# Tuning a minibinder against a RES domain protein

Our target is a RES domain-containing protein from Limimaricola. The site we are looking at combines helices, strands and loops, and mixes charged side chains with nonpolar ones.

Here is the target sequence: MTRRAEFLRPFAGRFWRICVEGIDPLSTVTSPEGRFHHDGQPALYASLSPEGAGVALASYVTPEDPPRLVWPLDLATTALADLRRARICTGLGIDPDDLVARRAMDRAAGRPARSWRASDRLRDLGATGAIYPSRKSPEHAHLVLFAATGLRCAGPPRAWRLPRA

And here is the starting binder, 86 residues long: SPEPTDYLRRMLYRAIKRLRSEGRLEAALQAAGLAPEDIERIQAPDTEAAADALLDALERKGIDVMAFIEANGLDLDDDFGPSPKE

Predicted starting complex, target first:
């Protein structure tokens, strides 16, 4: 097994994505930048649990927002990095502190986000995506995909309800 | 690559939505010392226009956008990167 193949692994699993009603849950985001994309690079974000997806959104979704749906998704992919594991981060040359660094102050000043160092590295290595820890809730983890390849809906969506505080 | 102004406008869009939903928007704008005509413009129902107006008003007052957001107790850094419309 090559060193790249040791850290970028075939993966199959279930994830959850919350989308505004009418948005294709299998589409990459339209925002020009986020935690693991910049300059309009393709990215798709999901979570390892519906609760984790909700935590990621609840702090800035308001009642005036359009309704959202929770989609169960199945992934089968070829080169996924599990960045929850320190050995994988070290092997890929990724600083795990970059994964959860706040972006706001750097981006407001026009500096690149620290998290982009990790995703740029992964994209350069040919990773199809990564699992990473939640900044907002350490018991949760999320998925980023650099393309929707290998992702399909696992069933019908459900109405998403804001978690109670 | 997106301009810093685009990022700041998007952050203010989210801040306005949150402050409005909590009934805190006018008080936050008054606390920042914004002129009454700016406060009126920023309270417009079109949140994209309000974000543009807030960005302009904060720049004229020399107020740092992220300092305004943090002064109002908002943590708008996310785990993802979807647009507000996604």
């Amino acid at each position: 097994m090559t060193r790249r193949a040791e850290f970028l692994r075939p993966f199959a699993g279930r994830f959850w994505r919350i989308c505004v009603e009418g948005i294709d849950p299998l589409s990459t985001v339209t925002s020009p930048e986020g935690r693991f994309h910049h300059d309009g690079q393709p990215a798709l974000y999901a979570s390892l649990s519906p609760e984790g997806a909700g935590v990621a959104l609840a702090s800035y979704v308001t009642p005036e927002d359009p309704p959202r749906l929770v989609w169960p998704l199945d992934l089968a992919t070829t080169a996924l990095a599990d960045l929850r594991r320190a050995r994988i981060c070290t092997g890929l040359g990724i600083d795990p502190d970059d994964l959860v660094a706040r972006r706001a102050m750097d981006r407001a000043a026009g500096r690149p986000a620290r998290s982009w160092r990790a995703s740029d590295r992964l994209r350069d290595l040919g990773a199809t995506g990564a699992i990473y820890p939640s900044r907002k809730s350490p018991e949760h983890a999320h998925l980023v995909l650099f393309a929707a390849t290998g992702l399909r809906c696992a069933g019908p969506p459900r109405a998403w309800r804001l978690p109670r505080a | 690559s997106p301009e810093p102004t685009d990022y700041l406008r998007r952050m203010l869009y989210r801040a306005i939505k949150r402050l409005r939903s909590e009934g805190r928007l006018e008080a936050a704008l008054q606390a920042a010392g914004l002129a009454p005509e700016d406060i009126e413009r920023i309270q417009a129902p079109d949140t994209e226009a309000a974000a543009d107006a807030l960005l302009d008003a904060l720049e004229r007052k020399g107020i740092d956008v992220m300092a305004f957001i943090e002064a109002n107790g908002l943590d708008l850094d996310d785990d993802f990167g979807p647009s507000p419309k996604e």

The binder meets the site mainly through its first and fifth helices and a loop near its C-terminus. We will go through a ranked series of mutants, comparing each with the best design so far, which we call the reference. Every structure and outcome here is computed, and none has been checked by experiment.

## 1. F80->Y

We begin in the binder's loop with F80->Y. F80 rests against target Y45, A46, A56 and H142, and shares a backbone hydrogen bond with R35.

The modelled interaction gets stronger, and this mutant becomes the reference. Y80 keeps those contacts, reaches target L57 and hydrogen-bonds to S47. The pocket seems to suit a ring with a polar tip.

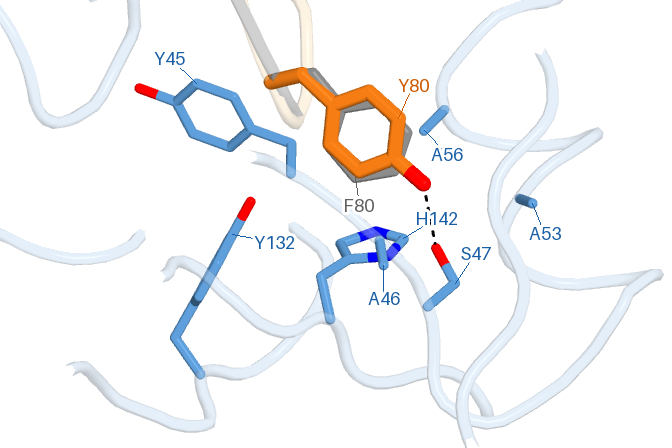
F80->Y, with the old side chain in gray, the new in orange, and target residues including Y45, S47 and H142 in blue. The close-ups each come from a single predicted structure, whose polar contacts are dashed; the text goes by what most predictions agree on, which may be fewer bonds.

## 2. E86->F

E86->F changes the binder's last residue, which touches target V29 and hydrogen-bonds to V20 and T30.

Computed binding holds about level, so the reference stays. F86 lies against target R17, C19, I23 and V29, perhaps trading hydrogen bonds for packing of similar worth.

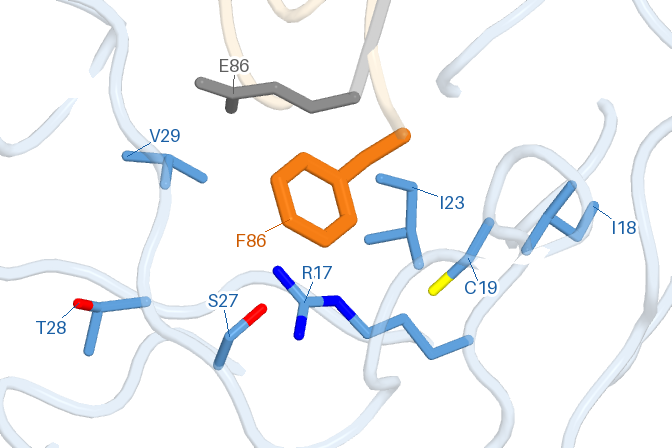
E86->F beside target R17, C19, I23 and V29.

## 3. D79->Q

Now take D79->Q. Binder D79 hydrogen-bonds to target Y132, S134 and H142, and to the backbone of R135 and K136.

This mutation is predicted to weaken binding, and we keep D79. Glutamine retains most contacts but loses H142, which suggests that a shorter, charged group fits this polar niche better.

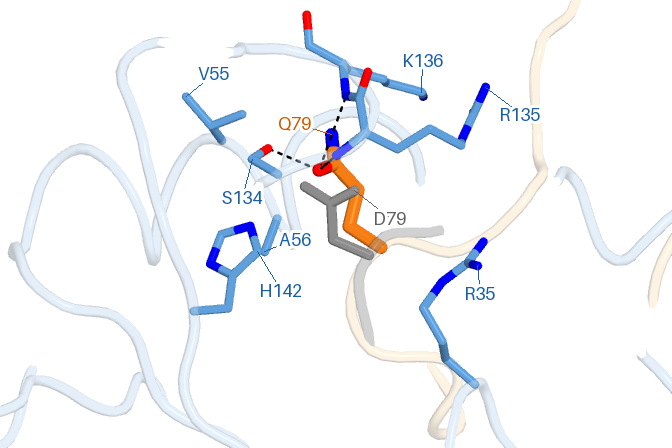
D79->Q with target S134, R135, K136 and H142.

## 4. D77->R

D77->R reverses a charge. Binder D77 forms a salt bridge with target R102, hydrogen-bonds to the backbone of R103 and A104, and also contacts R135.

Computed binding goes down sharply, and the mutation is dropped. No reliable bound structure emerges, so we can only infer that arginine is repelled by the target's own arginines.

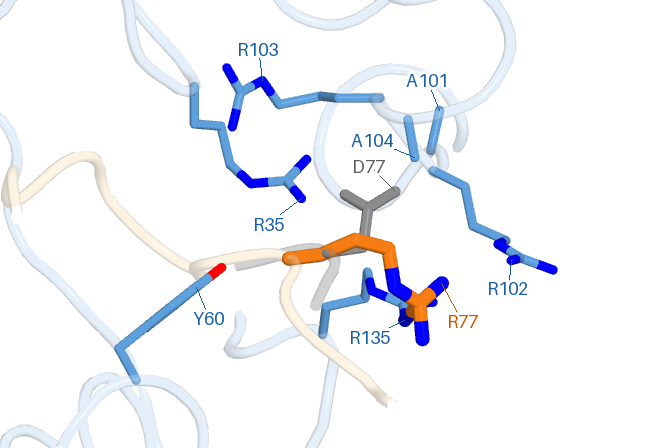
D77->R near target R35, R102, R103 and R135.

## 5. D77->W

D77->W puts a large aromatic ring in place of the same aspartate, the partner of target R102.

It is computed to be highly unfavorable, so D77 stays. Again the binder cannot be placed with confidence. Tryptophan is neutral, so losing the carboxylate, perhaps along with crowding, is the likelier cause here.

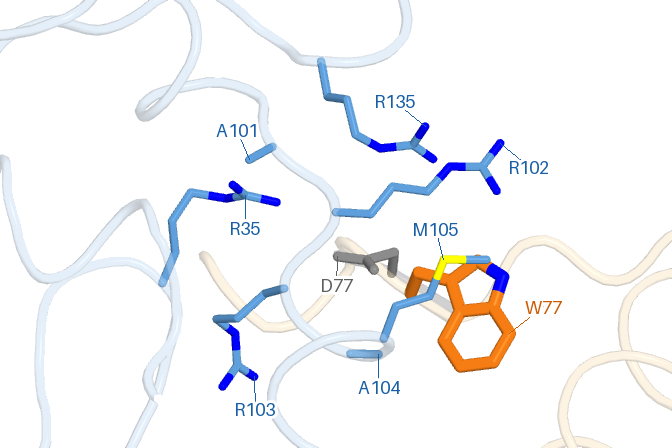
D77->W near target R102, R103, A104 and M105.

## 6. S21->D

We move to the binder's first helix for S21->D, where the serine touches target T62.

The modelled interaction gets weaker, and we keep serine. D21 finds no lasting partner, and binder K17 loses its salt bridge to target D65. The added acid may repel D65 or compete for K17.

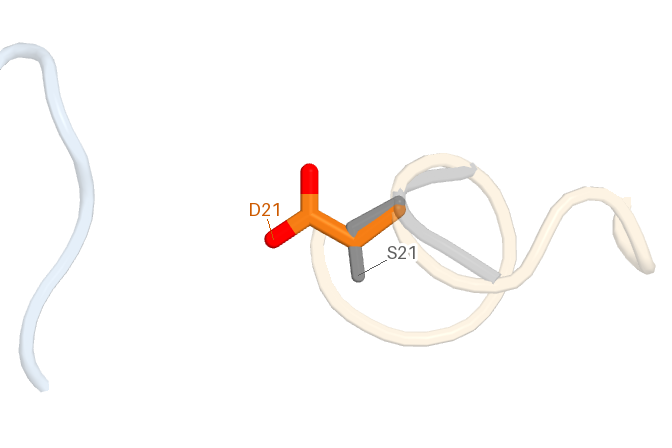
S21->D, with the old binder laid onto the new pose and no target residue close enough to draw.

## 7. K17->R

K17->R exchanges one base for another. Binder K17 leans on target T62 and pairs with D65.

Predicted binding is essentially unchanged, and lysine remains. Arginine preserves the salt bridge and adds a hydrogen bond to T62, while some binder loop contacts fade. Either positive side chain appears to serve.

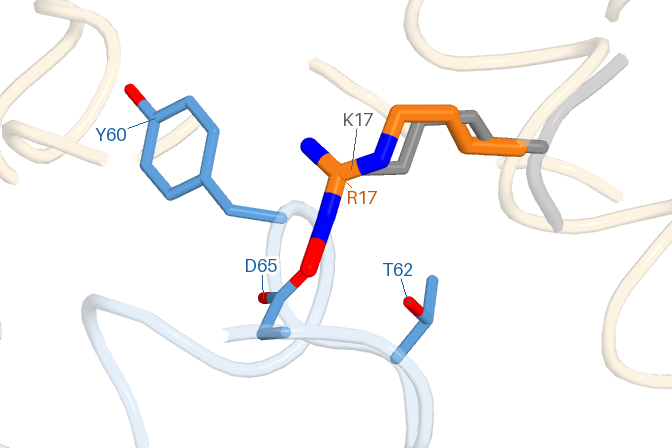
Binder K17->R with target Y60, T62 and D65.

## 8. R20->E

R20->E flips the charge of a first-helix residue that has no persistent contact with the target.

The mutation is predicted to impair binding and is set aside. E20 has no steady partner either, but binder K17 and S21 lose their respective contacts with target D65 and T62. As with S21->D, negative charge may unsettle this stretch of helix.

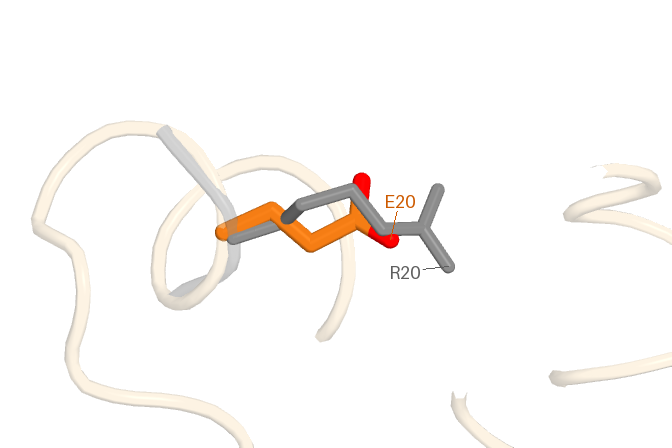
R20->E, with the old binder overlaid on the new pose and no target residue near enough to show.

## 9. D75->K

Back in the loop, consider D75->K. Binder D75 makes salt bridges with target R135 and K136.

The modelled interaction gets much weaker, so the reference stands. K75 makes only a backbone hydrogen bond to target S59, and binder D77 loses hold of target R103. Like charges probably push this segment out of position.

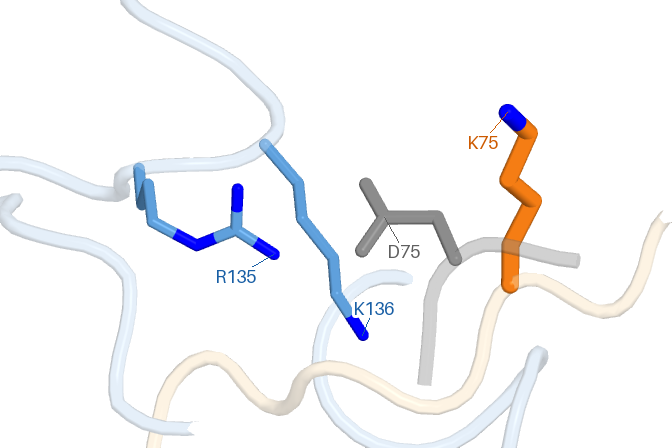
D75->K beside target R135 and K136.

## 10. Y7->F

Y7->F removes a hydroxyl from the binder's first helix, where the ring lies against target A104, R107 and A108.

Computed binding goes up by a wide margin, giving us a new reference. F7 touches the same residues, so the contacts do not explain the gain. Possibly the hydroxyl was costly to bury on this alanine-rich surface.

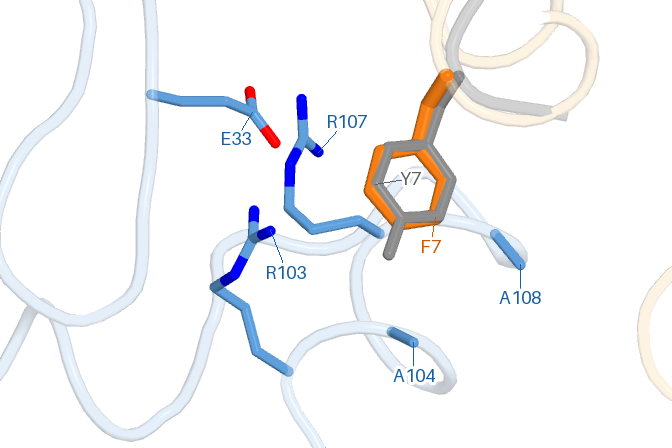
Y7->F with target E33, A104, R107 and A108.

## 11. D77->T

D77->T brings in a small, neutral, polar residue. In this reference, binder D77 pairs with target R35 and R102 and bonds to the backbone of R103 and A104.

This is predicted to weaken binding greatly, and we leave it behind. T77 touches target A104 and hydrogen-bonds to R135 and K136, but the salt bridges and the bonds to R103 and A104 vanish. Polarity alone is apparently not enough.

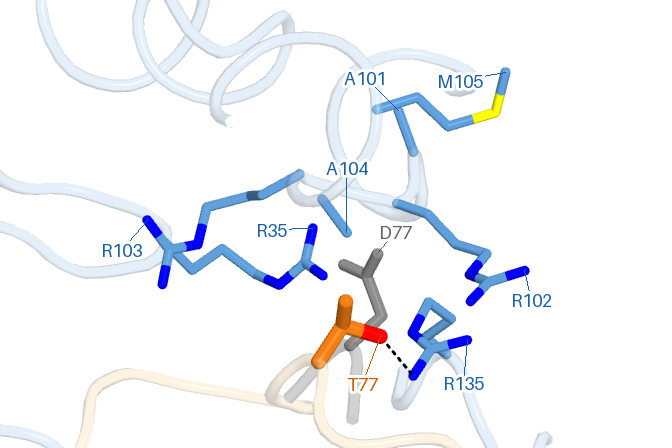
D77->T among target R35, R102, A104 and R135.

## 12. S1->Y

S1->Y enlarges the binder's first residue, whose backbone hydrogen-bonds to target D39.

The mutation is computed to be roughly neutral and is not carried forward. Y1 only grazes target D39 and R107, as we might expect at a mobile chain end.

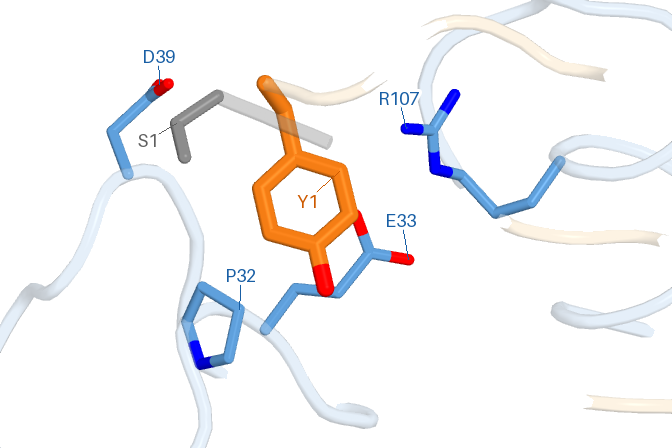
S1->Y near target P32, E33, D39 and R107.

## 13. D78->L

With D78->L, we replace a binder residue that hydrogen-bonds to target S59, rests on Y60 and bonds to R35 through its backbone.

Computed binding falls steeply, so D78 is retained. Leucine keeps the R35 and Y60 contacts but loses S59, and binder D75 lets go of target K136. The aspartate may help position the whole loop.

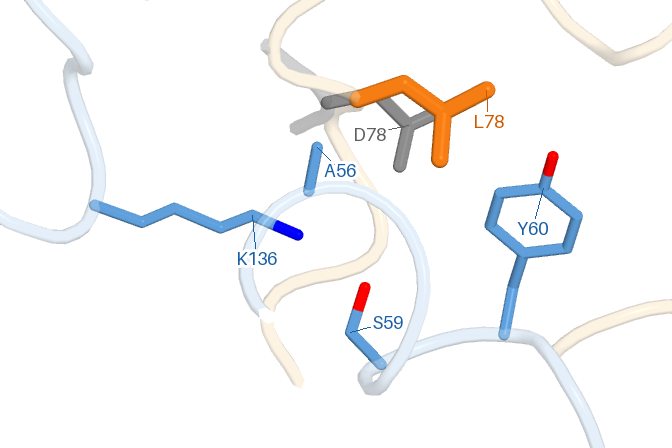
D78->L with target A56, S59, Y60 and K136.

## 14. D77->I

D77->I places a branched hydrocarbon where the binder's aspartate engages target R35, R102, R103 and A104.

It is predicted to impair binding severely, and the reference holds. I77 touches target A104 and bonds to R135 and K136 through its backbone, with no salt bridges. Every replacement tried here lacks the carboxylate, which likely both pairs with the arginines and caps the target helix beginning at R103.

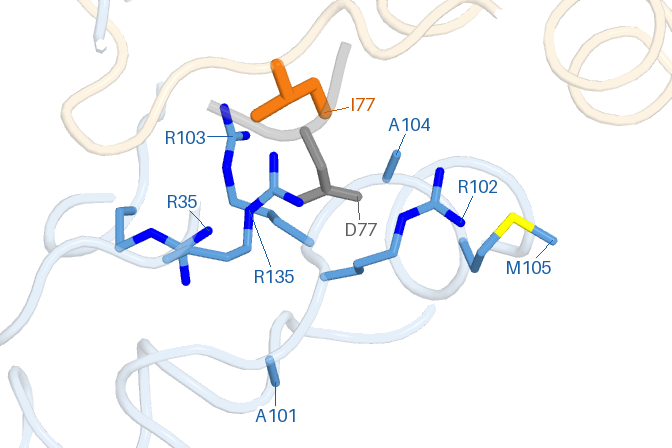
D77->I among target R35, R102, R103 and A104.

## 15. K17->R

K17->R comes up again, now with F7 in the binder. The lysine still contacts target T62 and D65.

The modelled interaction is about as strong as before, so we stay with lysine. Arginine again keeps the salt bridge and hydrogen-bonds to T62, a reminder that an extra bond need not bring a net gain.

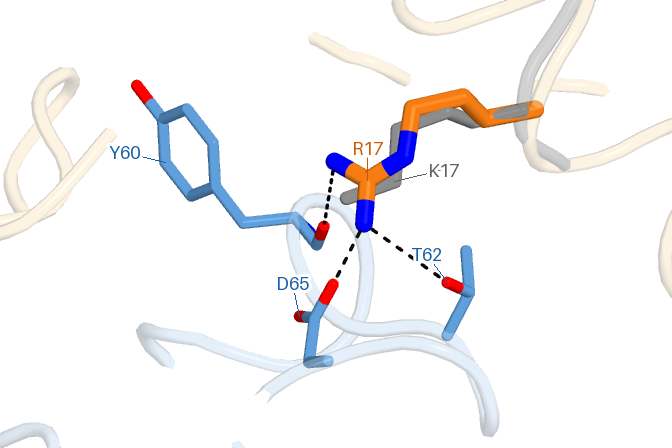
Binder K17->R beside target Y60, T62 and D65.

## 16. D75->Y

D75->Y substitutes an aromatic residue for the binder acid that pairs with target R135 and K136.

The change is computed to be unfavorable, and D75 remains. Tyrosine merely brushes target S59. Both replacements at this position forfeit the salt bridges, and added repulsion may be why lysine fares worse.

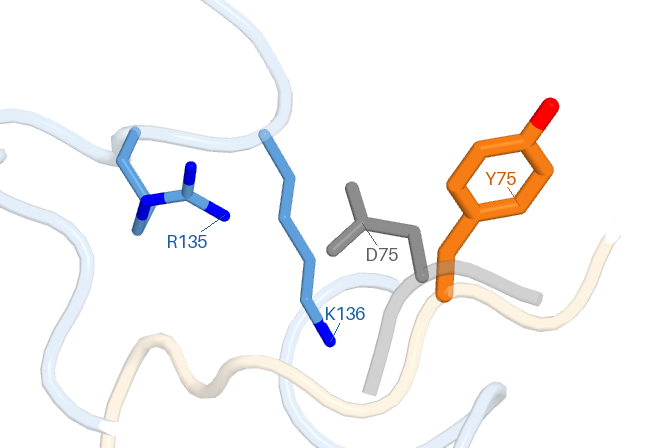
D75->Y with target R135 and K136.

## 17. P4->Q

P4->Q sits early in the binder's first helix, where proline touches target G110.

It is predicted to improve binding, and the mutant becomes our reference. Q4 still meets G110, and now rests against target A108 and hydrogen-bonds to its backbone. The longer side chain plausibly reaches an exposed carbonyl at the end of that target helix.

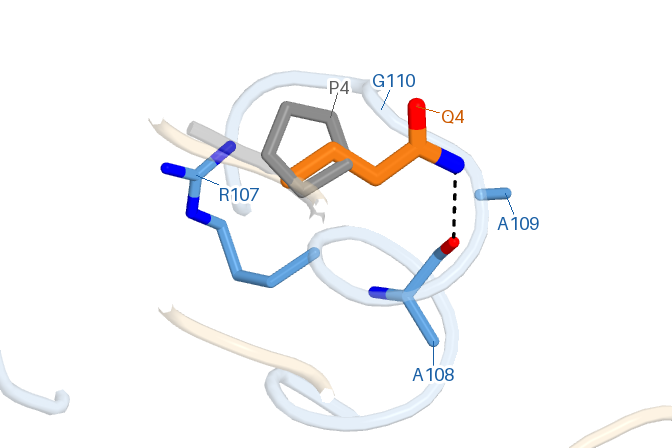
P4->Q beside target R107, A108, A109 and G110.

## 18. F7->Y

F7->Y returns the hydroxyl to the binder ring that lies on target A104, R107 and A108.

Computed binding goes down, so we keep F7. Tyrosine has the same neighbors, and the binder's loop even gains contacts. The result agrees with Y7->F and again suggests a cost for burying the hydroxyl.

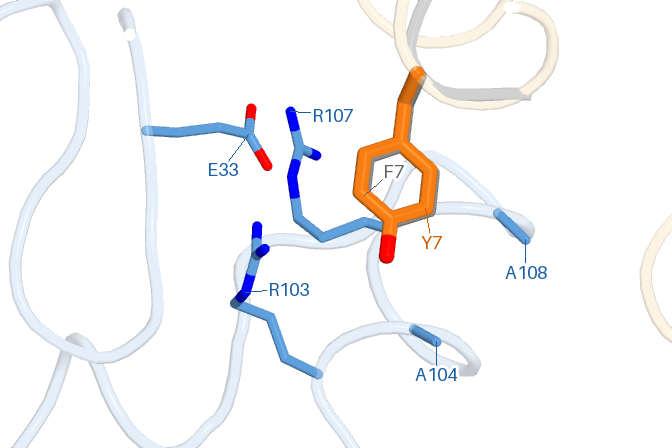
F7->Y with target E33, A104, R107 and A108.

## What this target wants

The best design in the series carries F80->Y, Y7->F and P4->Q, and its modelled interaction is far stronger than that of the start.

Here is its sequence: SPEQTDFLRRMLYRAIKRLRSEGRLEAALQAAGLAPEDIERIQAPDTEAAADALLDALERKGIDVMAFIEANGLDLDDDYGPSPKE

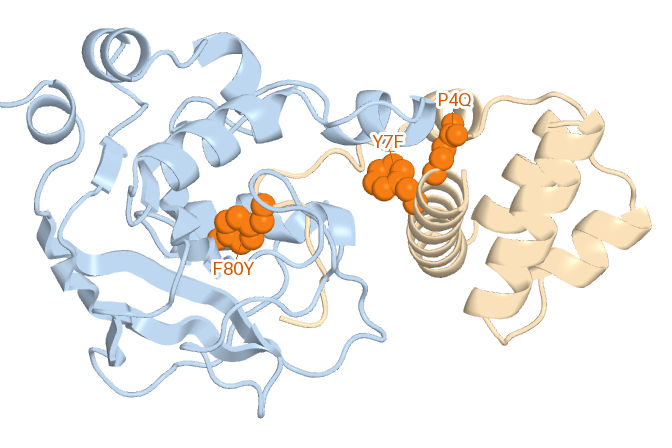
The final complex, with the target in pale blue, the binder in pale orange, and side chains that differ from the start as orange spheres.

So what do the predictions favor? First, they favor an acidic binder loop: D75 facing target R135 and K136, D77 at target R35, R102 and the adjoining helix, D78 by target Y60, and D79 against target S134 and H142. Beside these, binder position 80 does better with tyrosine, whose hydroxyl has a partner in target S47.

On the binder's first helix, the predictions favor phenylalanine at position 7, against target A104 and A108, and glutamine at position 4, within reach of the target backbone. At binder position 17, either lysine or arginine pairs with target D65. The aromatic residues tried at the chain ends make little computed difference.

The models argue against replacing the loop's aspartates, adding acids at binder positions 20 or 21, and putting a hydroxyl on the ring at position 7.